# Designing a minibinder for a Gulosibacter YraN family protein

This site on the YraN family protein from Gulosibacter poses a mixed chemical problem: an exposed strand offers backbone hydrogen bonds, while the hydrophobic surface beside it is ringed by charges of both signs. The starting 88-residue minibinder pairs its first strand with the target's and lays its second helix alongside. All structures and binding outcomes here come from computation rather than measurement.

Target sequence: MNQRIALGRRGEDLALAYLEDANYEILDRNWRCRAGEIDIIARDARYLICVEVRTRSGIGFGDPLESLTTEKLARMRDLALAWRGEHPEFSGLLRLDAIGVLLTRGGEPQLRHIVGIGARN

Starting binder: QRGPYPYEEFSLRVFNEGGRVRVYLSAGGQRFYFEFPSPRMSFSEVLRRAAERLEERHPESPEARRAIRILRRFAERVEELEEELAEE

Structure prediction before any mutation:
Amino acid sequence: MNQRIALGRRGEDLALAYLEDANYEILDRNWRCRAGEIDIIARDARYLICVEVRTRSGIGFGDPLESLTTEKLARMRDLALAWRGEHPEFSGLLRLDAIGVLLTRGGEPQLRHIVGIGARN
Amino acid sequence: QRGPYPYEEFSLRVFNEGGRVRVYLSAGGQRFYFEFPSPRMSFSEVLRRAAERLEERHPESPEARRAIRILRRFAERVEELEEELAEE
């Protein structure tokens, strides 16, 4: 198995466990359509939440979340809207979140949850 | 309940700096800090020790209880990775 794919699954599993412990309801994972994929769709009382999970396996510097560009955020929003179009029973406000995981042998462990990554400053 | 986005709802970072291992934890607006001598312990053990100290200092805090669960789950995942790589 490709080590990068296996590490990505491990990071996603940790992110799911974190969200459940924080009382989010998990609606979908690894949802795909022609335009792309969403790592996790979750909700709370007010929001439908599209969560991007980034897992870093290297010794390199940097926040796993530093590579979230304006273009990626726009794609996440479009994908979340597509998901909602297929699930019209949901009516909550849309929110984009990120979870960064650093999980490597010999590396310094990290887990971070950033809320509202697509909102204006 | 925080007003402006984006904001950090949860953060756990472990650093090895100057011969000490430092653990920075933020949960629900509360911040916690732990420091350990440069240990012969694995990172999974450091995370478990942090959970023990958090439980000792803040036994009735809902934010601390949630963070303790997360620390212990993360320690399990780190330990699994350490064991898998050691077997190669």

Each mutant is made from the best design so far, and its mutations are kept only if they improve on it. Residues belong to the binder unless identified as the target's.

## Y7F, E8R, L12I and E88K

When Y7F, E8R, L12I and E88K are modeled, the complex is greatly destabilized, with no reliable placement of the binder. Glu8 forms a salt bridge with target Arg112, so arginine plausibly turns attraction into repulsion, though the other mutations may contribute.

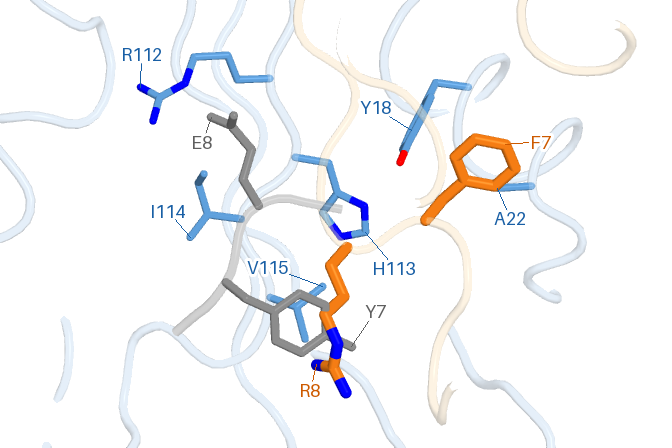
E8R and Y7F overlaid on the earlier pose near target Arg112 and Val115, with old side chains gray, new ones orange and target residues blue. Each close-up shows one of several predicted models, with close polar atoms joined by dashes; the text follows the consensus of the predictions, so the two can differ.

## F10P, V14A, R69A and R73Y

Against the best design so far, the F10P, V14A, R69A and R73Y mutant is predicted to bind far worse, and its pose is uncertain. Proline lacks the amide hydrogen used in strand pairing, which may disrupt the bond to target His113. Tyrosine also cannot reproduce Arg73's salt bridge with target Asp21.

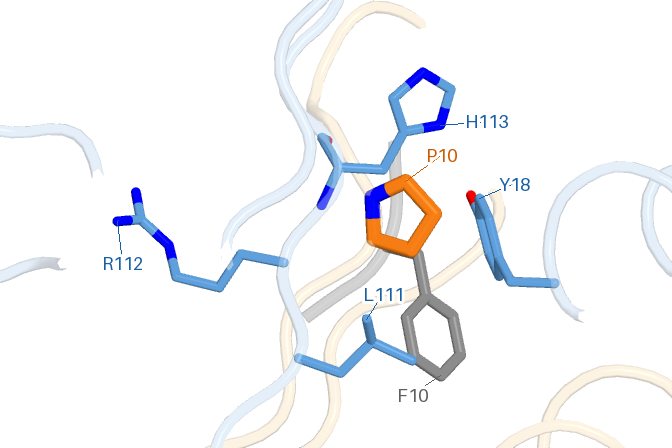
F10P overlaid on the earlier pose, near target Tyr18, Leu111 and His113.

## P6R, F10M, R13Q and R66Y

The P6R, F10M, R13Q and R66Y mutant is expected to bind much less strongly. No dependable pose emerges. Losing Phe10's ring against target Tyr18 and Leu111 could matter, as could losing Arg13's contact with target Gln110 and Arg112.

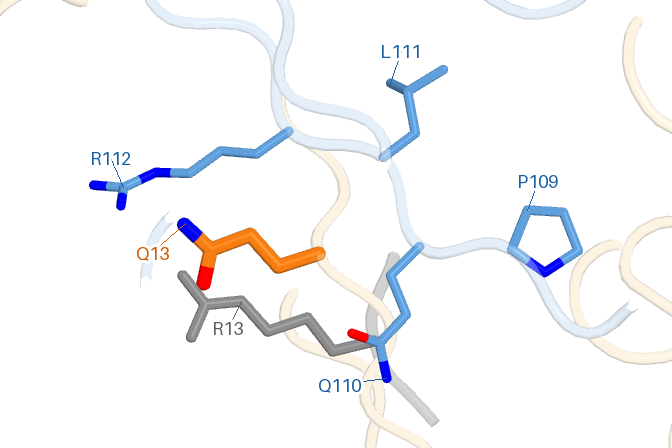
R13Q beside target Gln110 and Arg112.

## V78M

With V78M in place, the binder roughly matches the best design so far in predicted binding. This helix position trades contact with target Leu103 for target Pro109, apparently an even hydrophobic exchange.

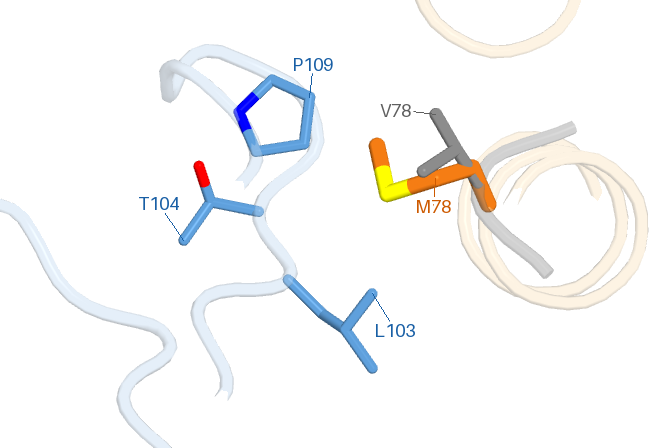
V78M with target Leu103, Thr104 and Pro109.

## L81F

Per the model, L81F probably leaves affinity about unchanged. The ring retains leucine's contacts with target Leu103 and Thr104 and reaches target Leu7. Leu85 loses its backbone hydrogen bond to target Arg105, perhaps offsetting that gain.

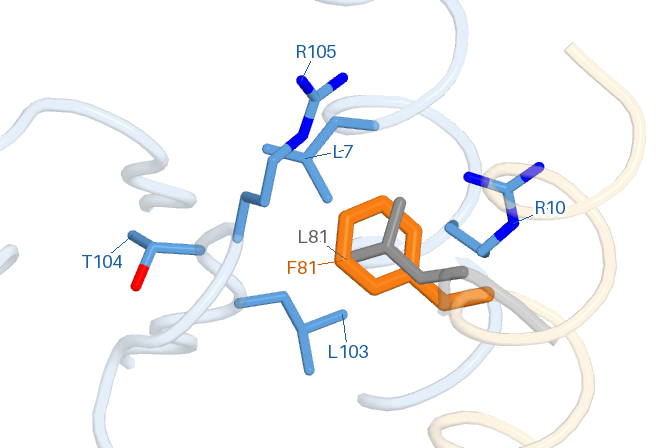
L81F near target Leu7, Leu103 and Thr104.

## F10W

When F10W is modeled, the complex is severely destabilized and has no trustworthy pose. Phe10 rests against target Tyr18 and Leu111 while its backbone pairs with target His113. The larger indole probably cannot fit without disturbing that pairing.

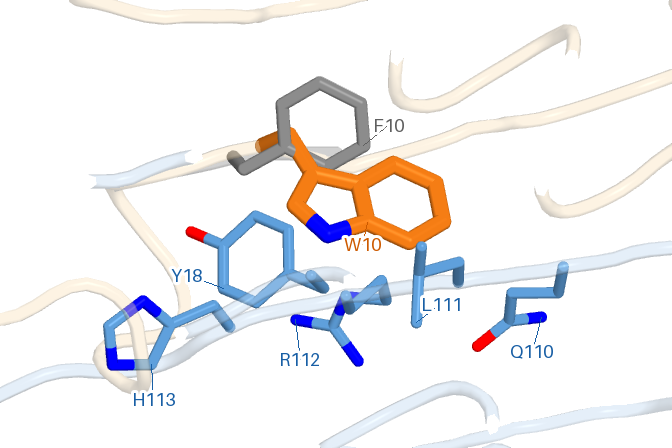
F10W overlaid on the earlier pose, beside target Tyr18, Leu111 and His113.

## E8Q, F43S, I70T and E84Y

The E8Q, F43S, I70T and E84Y mutant is judged far worse in computed binding. The binder shifts, and none of the new side chains holds a consistent contact. Salt bridges to target Arg112 and Arg10 disappear, along with the hydrophobic contacts of Phe43 with target Pro109 and Ile70 with target Tyr18.

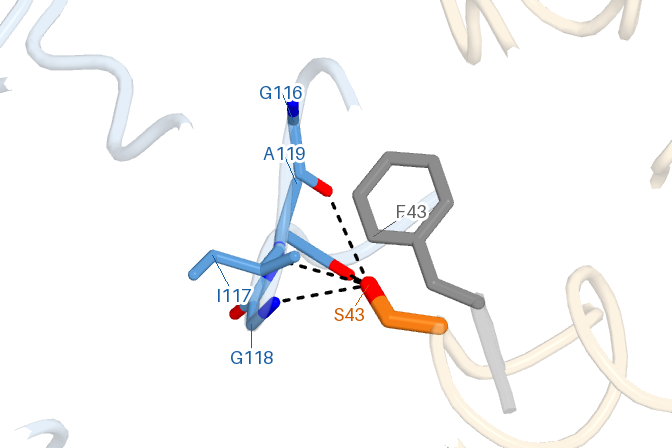
F43S near target Gly116 to Ala119, with the old binder overlaid on the new pose.

## N16E

The N16E mutant is predicted to bind about as strongly as the best design so far. The hydrogen bond to target Glu108 uses this residue's backbone, which probably explains why it survives the new side chain.

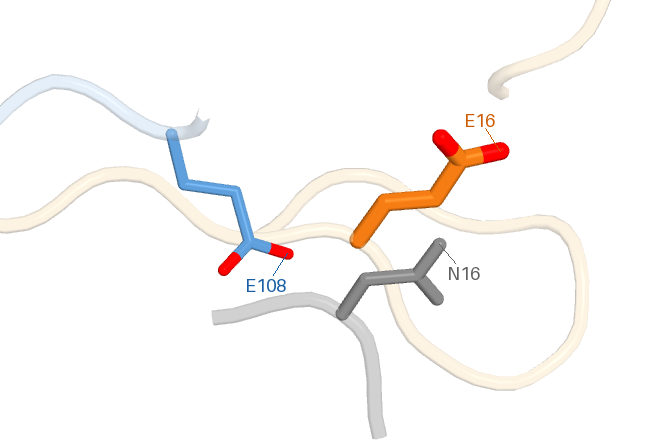
N16E beside target Glu108.

## S11F, N16H, I70K and F74L

With S11F, N16H, I70K and F74L in place, modeled binding stays about level. In a shifted pose, Phe11 meets target Gln110 and Arg112, His16 bonds to target Gly107's backbone, and Lys70 forms a salt bridge with target Asp21. Leu74 moves toward target Ala17 and Tyr18, while Phe43 leaves target Gly107 and Glu108. Gains and losses may cancel.

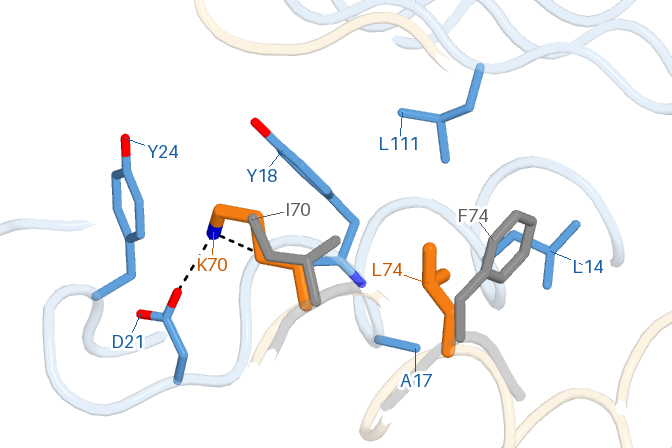
F74L and I70K near target Tyr18, Asp21 and Leu111, with the old binder overlaid on the new pose.

## F10P, R13Q, R73W and L85Y

Per the model, F10P, R13Q, R73W and L85Y together probably lower affinity sharply. The binder cannot be placed reliably. Proline in the pairing strand and removal of Arg73's charge opposite target Asp21 are plausible causes, and the effect of replacing Leu85 beside target Arg105 cannot be separated from them.

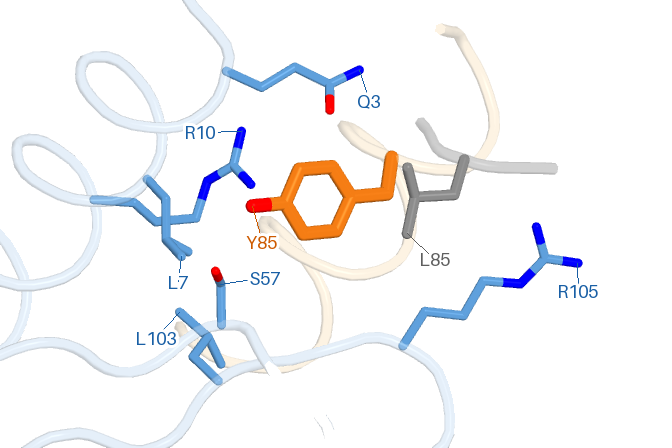
L85Y overlaid on the earlier pose, near target Leu7, Arg10 and Arg105.

## V14Q, F43M, R69Q and R73F

Modeling V14Q, F43M, R69Q and R73F greatly destabilizes the complex, leaving its geometry unresolved. Val14 and Phe43 normally lie against target Pro109, while Arg69 and Arg73 engage target Asp21, so both regions may be weakened at once.

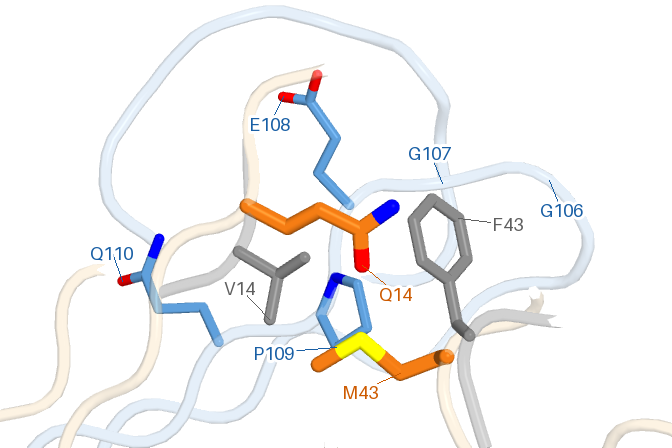
F43M and V14Q overlaid on the earlier pose, beside target Gly106 to Gln110.

## E88H

The E88H mutant's predicted binding is about equivalent to that of the best design so far. The terminal Glu88 only grazes target Gln3, and histidine finds no lasting partner. Leu85's backbone hydrogen bond to target Arg105 is lost at little apparent cost.

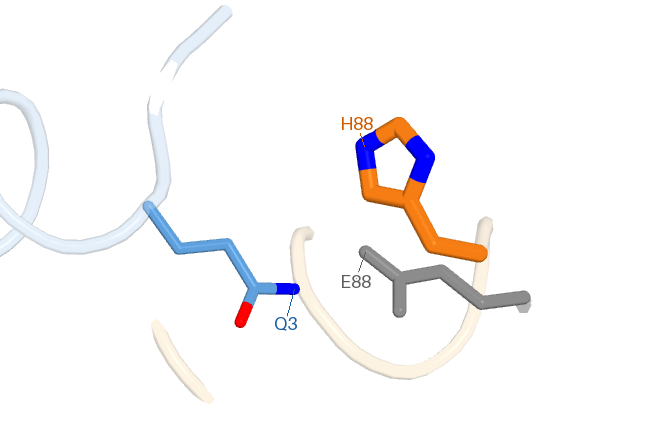
E88H near target Gln3.

## F74L

The F74L mutant is predicted to bind more strongly and replaces the starting binder as the best design so far. Phe74 touches target Leu14, Leu103 and Pro109 to Leu111, whereas leucine settles against target Tyr18 and Leu111. Asn16 gains hydrogen bonds to the backbone of target Gly106 and Gly107, and Phe43 moves from target Gly107 and Glu108 to target Leu103. The smaller side chain seems to let the surrounding interface seat better.

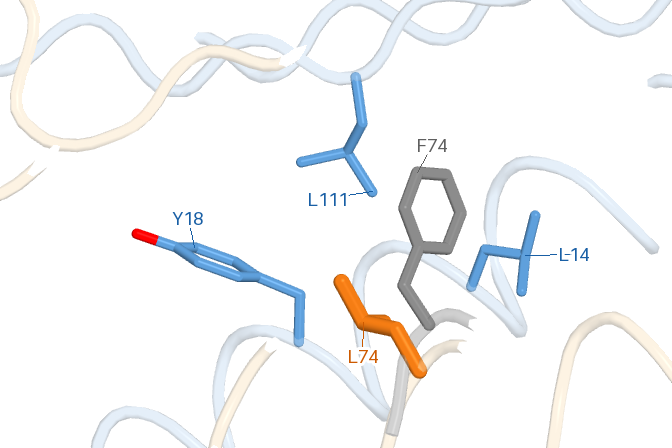
F74L with target Leu14, Tyr18 and Leu111, the old binder overlaid on the new pose.

## V78M alongside Leu74

With V78M added to the Leu74 design, the binder is predicted to underperform. Both valine and methionine touch target Leu14, but Asn16 loses its bond to target Gly107, Phe43 leaves target Leu103, and Arg66 loses its bond to target Ala22. The longer side chain, tolerated earlier, may disturb the new seating.

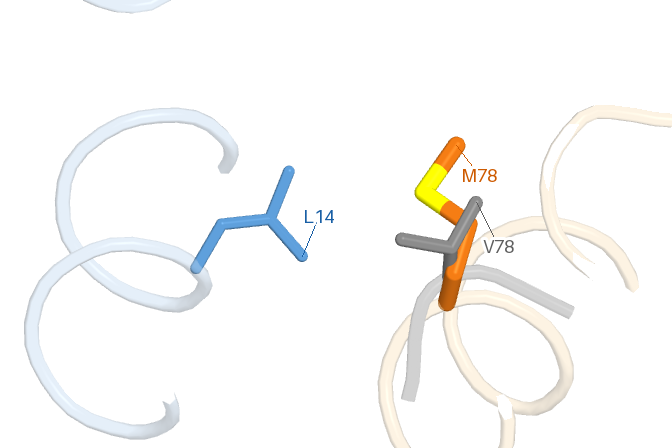
V78M beside target Leu14.

## Y5W, P6N, Y7F and E84Q

Per the model, Y5W, P6N, Y7F and E84Q probably lower affinity. Trp5 lacks Tyr5's hydrogen bond to target Tyr47, and Asn6, like proline, only skims the surface. Phe7 keeps just the backbone bond to target Val115, and Gln84 gives up the salt bridge with target Arg10. Any of these losses could contribute.

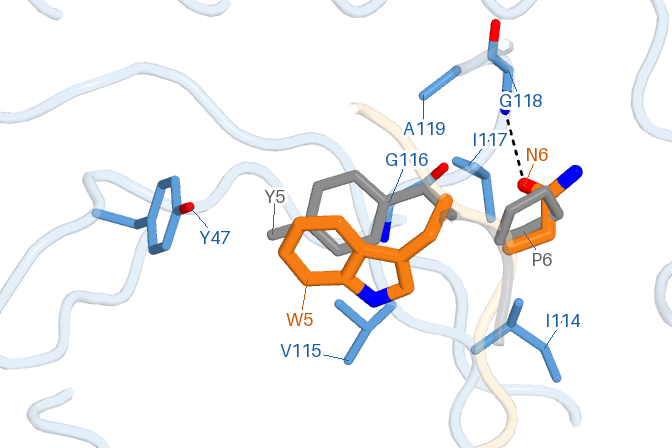
Y5W and P6N near target Tyr47, Val115 and Ala119.

## F10Y, S11L, R66K and R77M

When F10Y, S11L, R66K and R77M are modeled, the complex is strongly destabilized. Tyr10 and Leu11 keep their predecessors' partners, but Lys66 loses the hydrogen bond to target Ala22, and Met77 the salt bridge with target Asp21. The pose shifts, drawing Tyr5 off target Val115, Gly116 and Ala119. The role of Tyr10's hydroxyl is unclear.

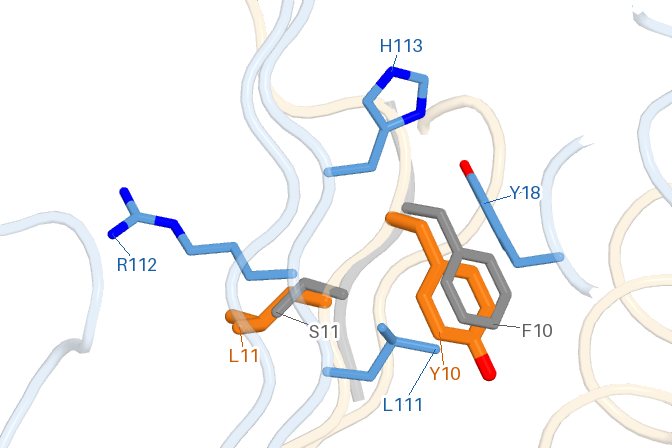
F10Y and S11L with target Tyr18 and Leu111 to His113.

## L74V

Compared with the best design so far, the L74V mutant has worse predicted binding. Valine touches target Leu14 in place of target Tyr18 and Leu111, and the contacts that Asn16 and Phe43 gain with leucine vanish. Valine is probably too short, or branches too near the backbone, to fill the same space.

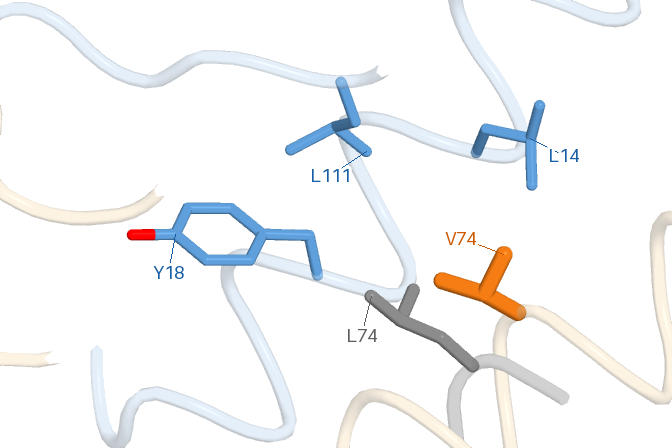
L74V with target Leu14, Tyr18 and Leu111.

## Y5G, E9A, V14A and L85D

The Y5G, E9A, V14A and L85D mutant is expected to bind more strongly and becomes the best design so far. Asp85 turns leucine's nonpolar contact with target Arg10 into a salt bridge. Gly5 gives up tyrosine's hydrogen bond to target Tyr47, but Pro4 now lies against target Tyr47 and Arg95. Ala9 and Ala14 preserve the backbone bonds to target His113 and Pro109. Charge pairing and a repositioned loop may both help, though neither is tested alone.

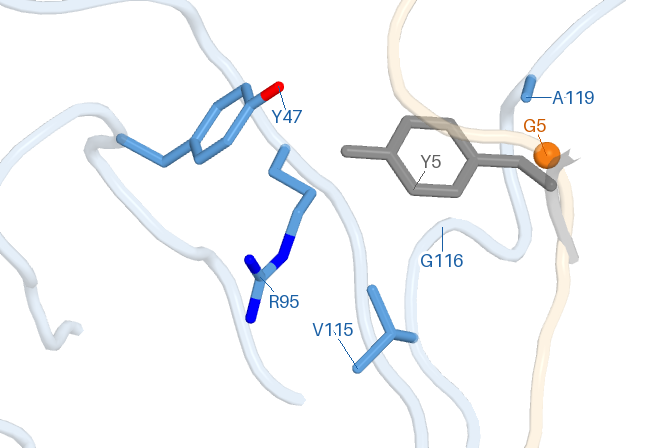
Y5G near target Tyr47, Arg95 and Val115.

## R13P, I70V, L81F and E84Y

With R13P, I70V, L81F and E84Y in place, predicted binding falls far below the best design so far, and no credible pose remains. Proline may distort the pairing strand, and Tyr84 removes a charge facing target Arg10. Ile70's fit against target Tyr18 and Leu81's against target Leu14 may also suffer.

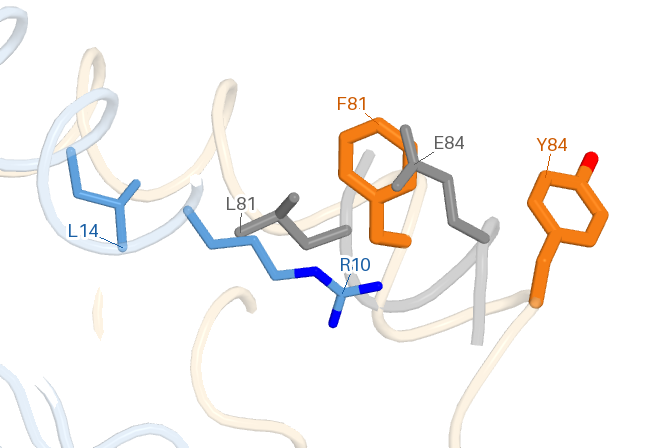
L81F and E84Y overlaid on the earlier pose, beside target Arg10 and Leu14.

## The final design

The overall best carries Y5G, E9A, V14A, F74L and L85D. It is predicted to bind far better than the starting binder, with a confidently modeled interface.

Final binder: QRGPGPYEAFSLRAFNEGGRVRVYLSAGGQRFYFEFPSPRMSFSEVLRRAAERLEERHPESPEARRAIRILRRLAERVEELEEEDAEE

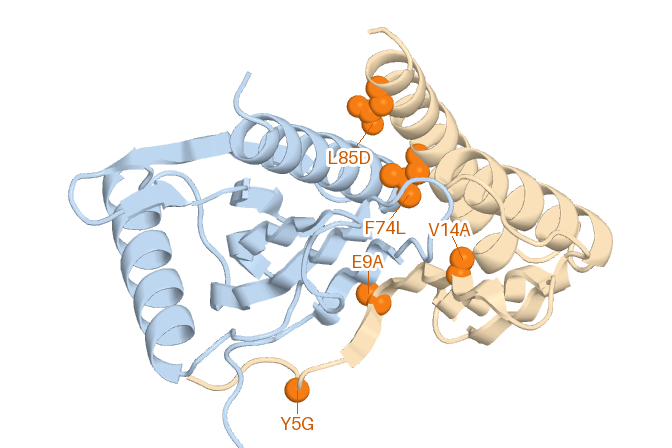
The final complex, with the target pale blue, the binder pale orange and side chains that differ from the start as orange spheres.

## What this target wants from a binder

The predictions favor an unbroken strand from Tyr7 to Ala14, paired with the backbone of target Val115, His113, Leu111 and Pro109. Alanine suffices at positions 9 and 14 in the final design. Every mutant with proline in this strand fares far worse, although each carries other mutations too.

Against target Tyr18 and Leu111, the predictions favor closely sized hydrophobic side chains: phenylalanine over tryptophan at position 10, and leucine over phenylalanine or valine at 74. With Leu74 present, valine is preferred to methionine at 78. These preferences rest on single mutations and are the best supported. Phe43, Ile70 and Leu81 complete the hydrophobic face.

At the rim, the predictions favor complementary charges: Glu8 for target Arg112, Arg73 for target Asp21, and Glu84 and Asp85 for target Arg10. Neutralizing or reversing these charges appears best avoided, though that evidence comes only from combined mutations.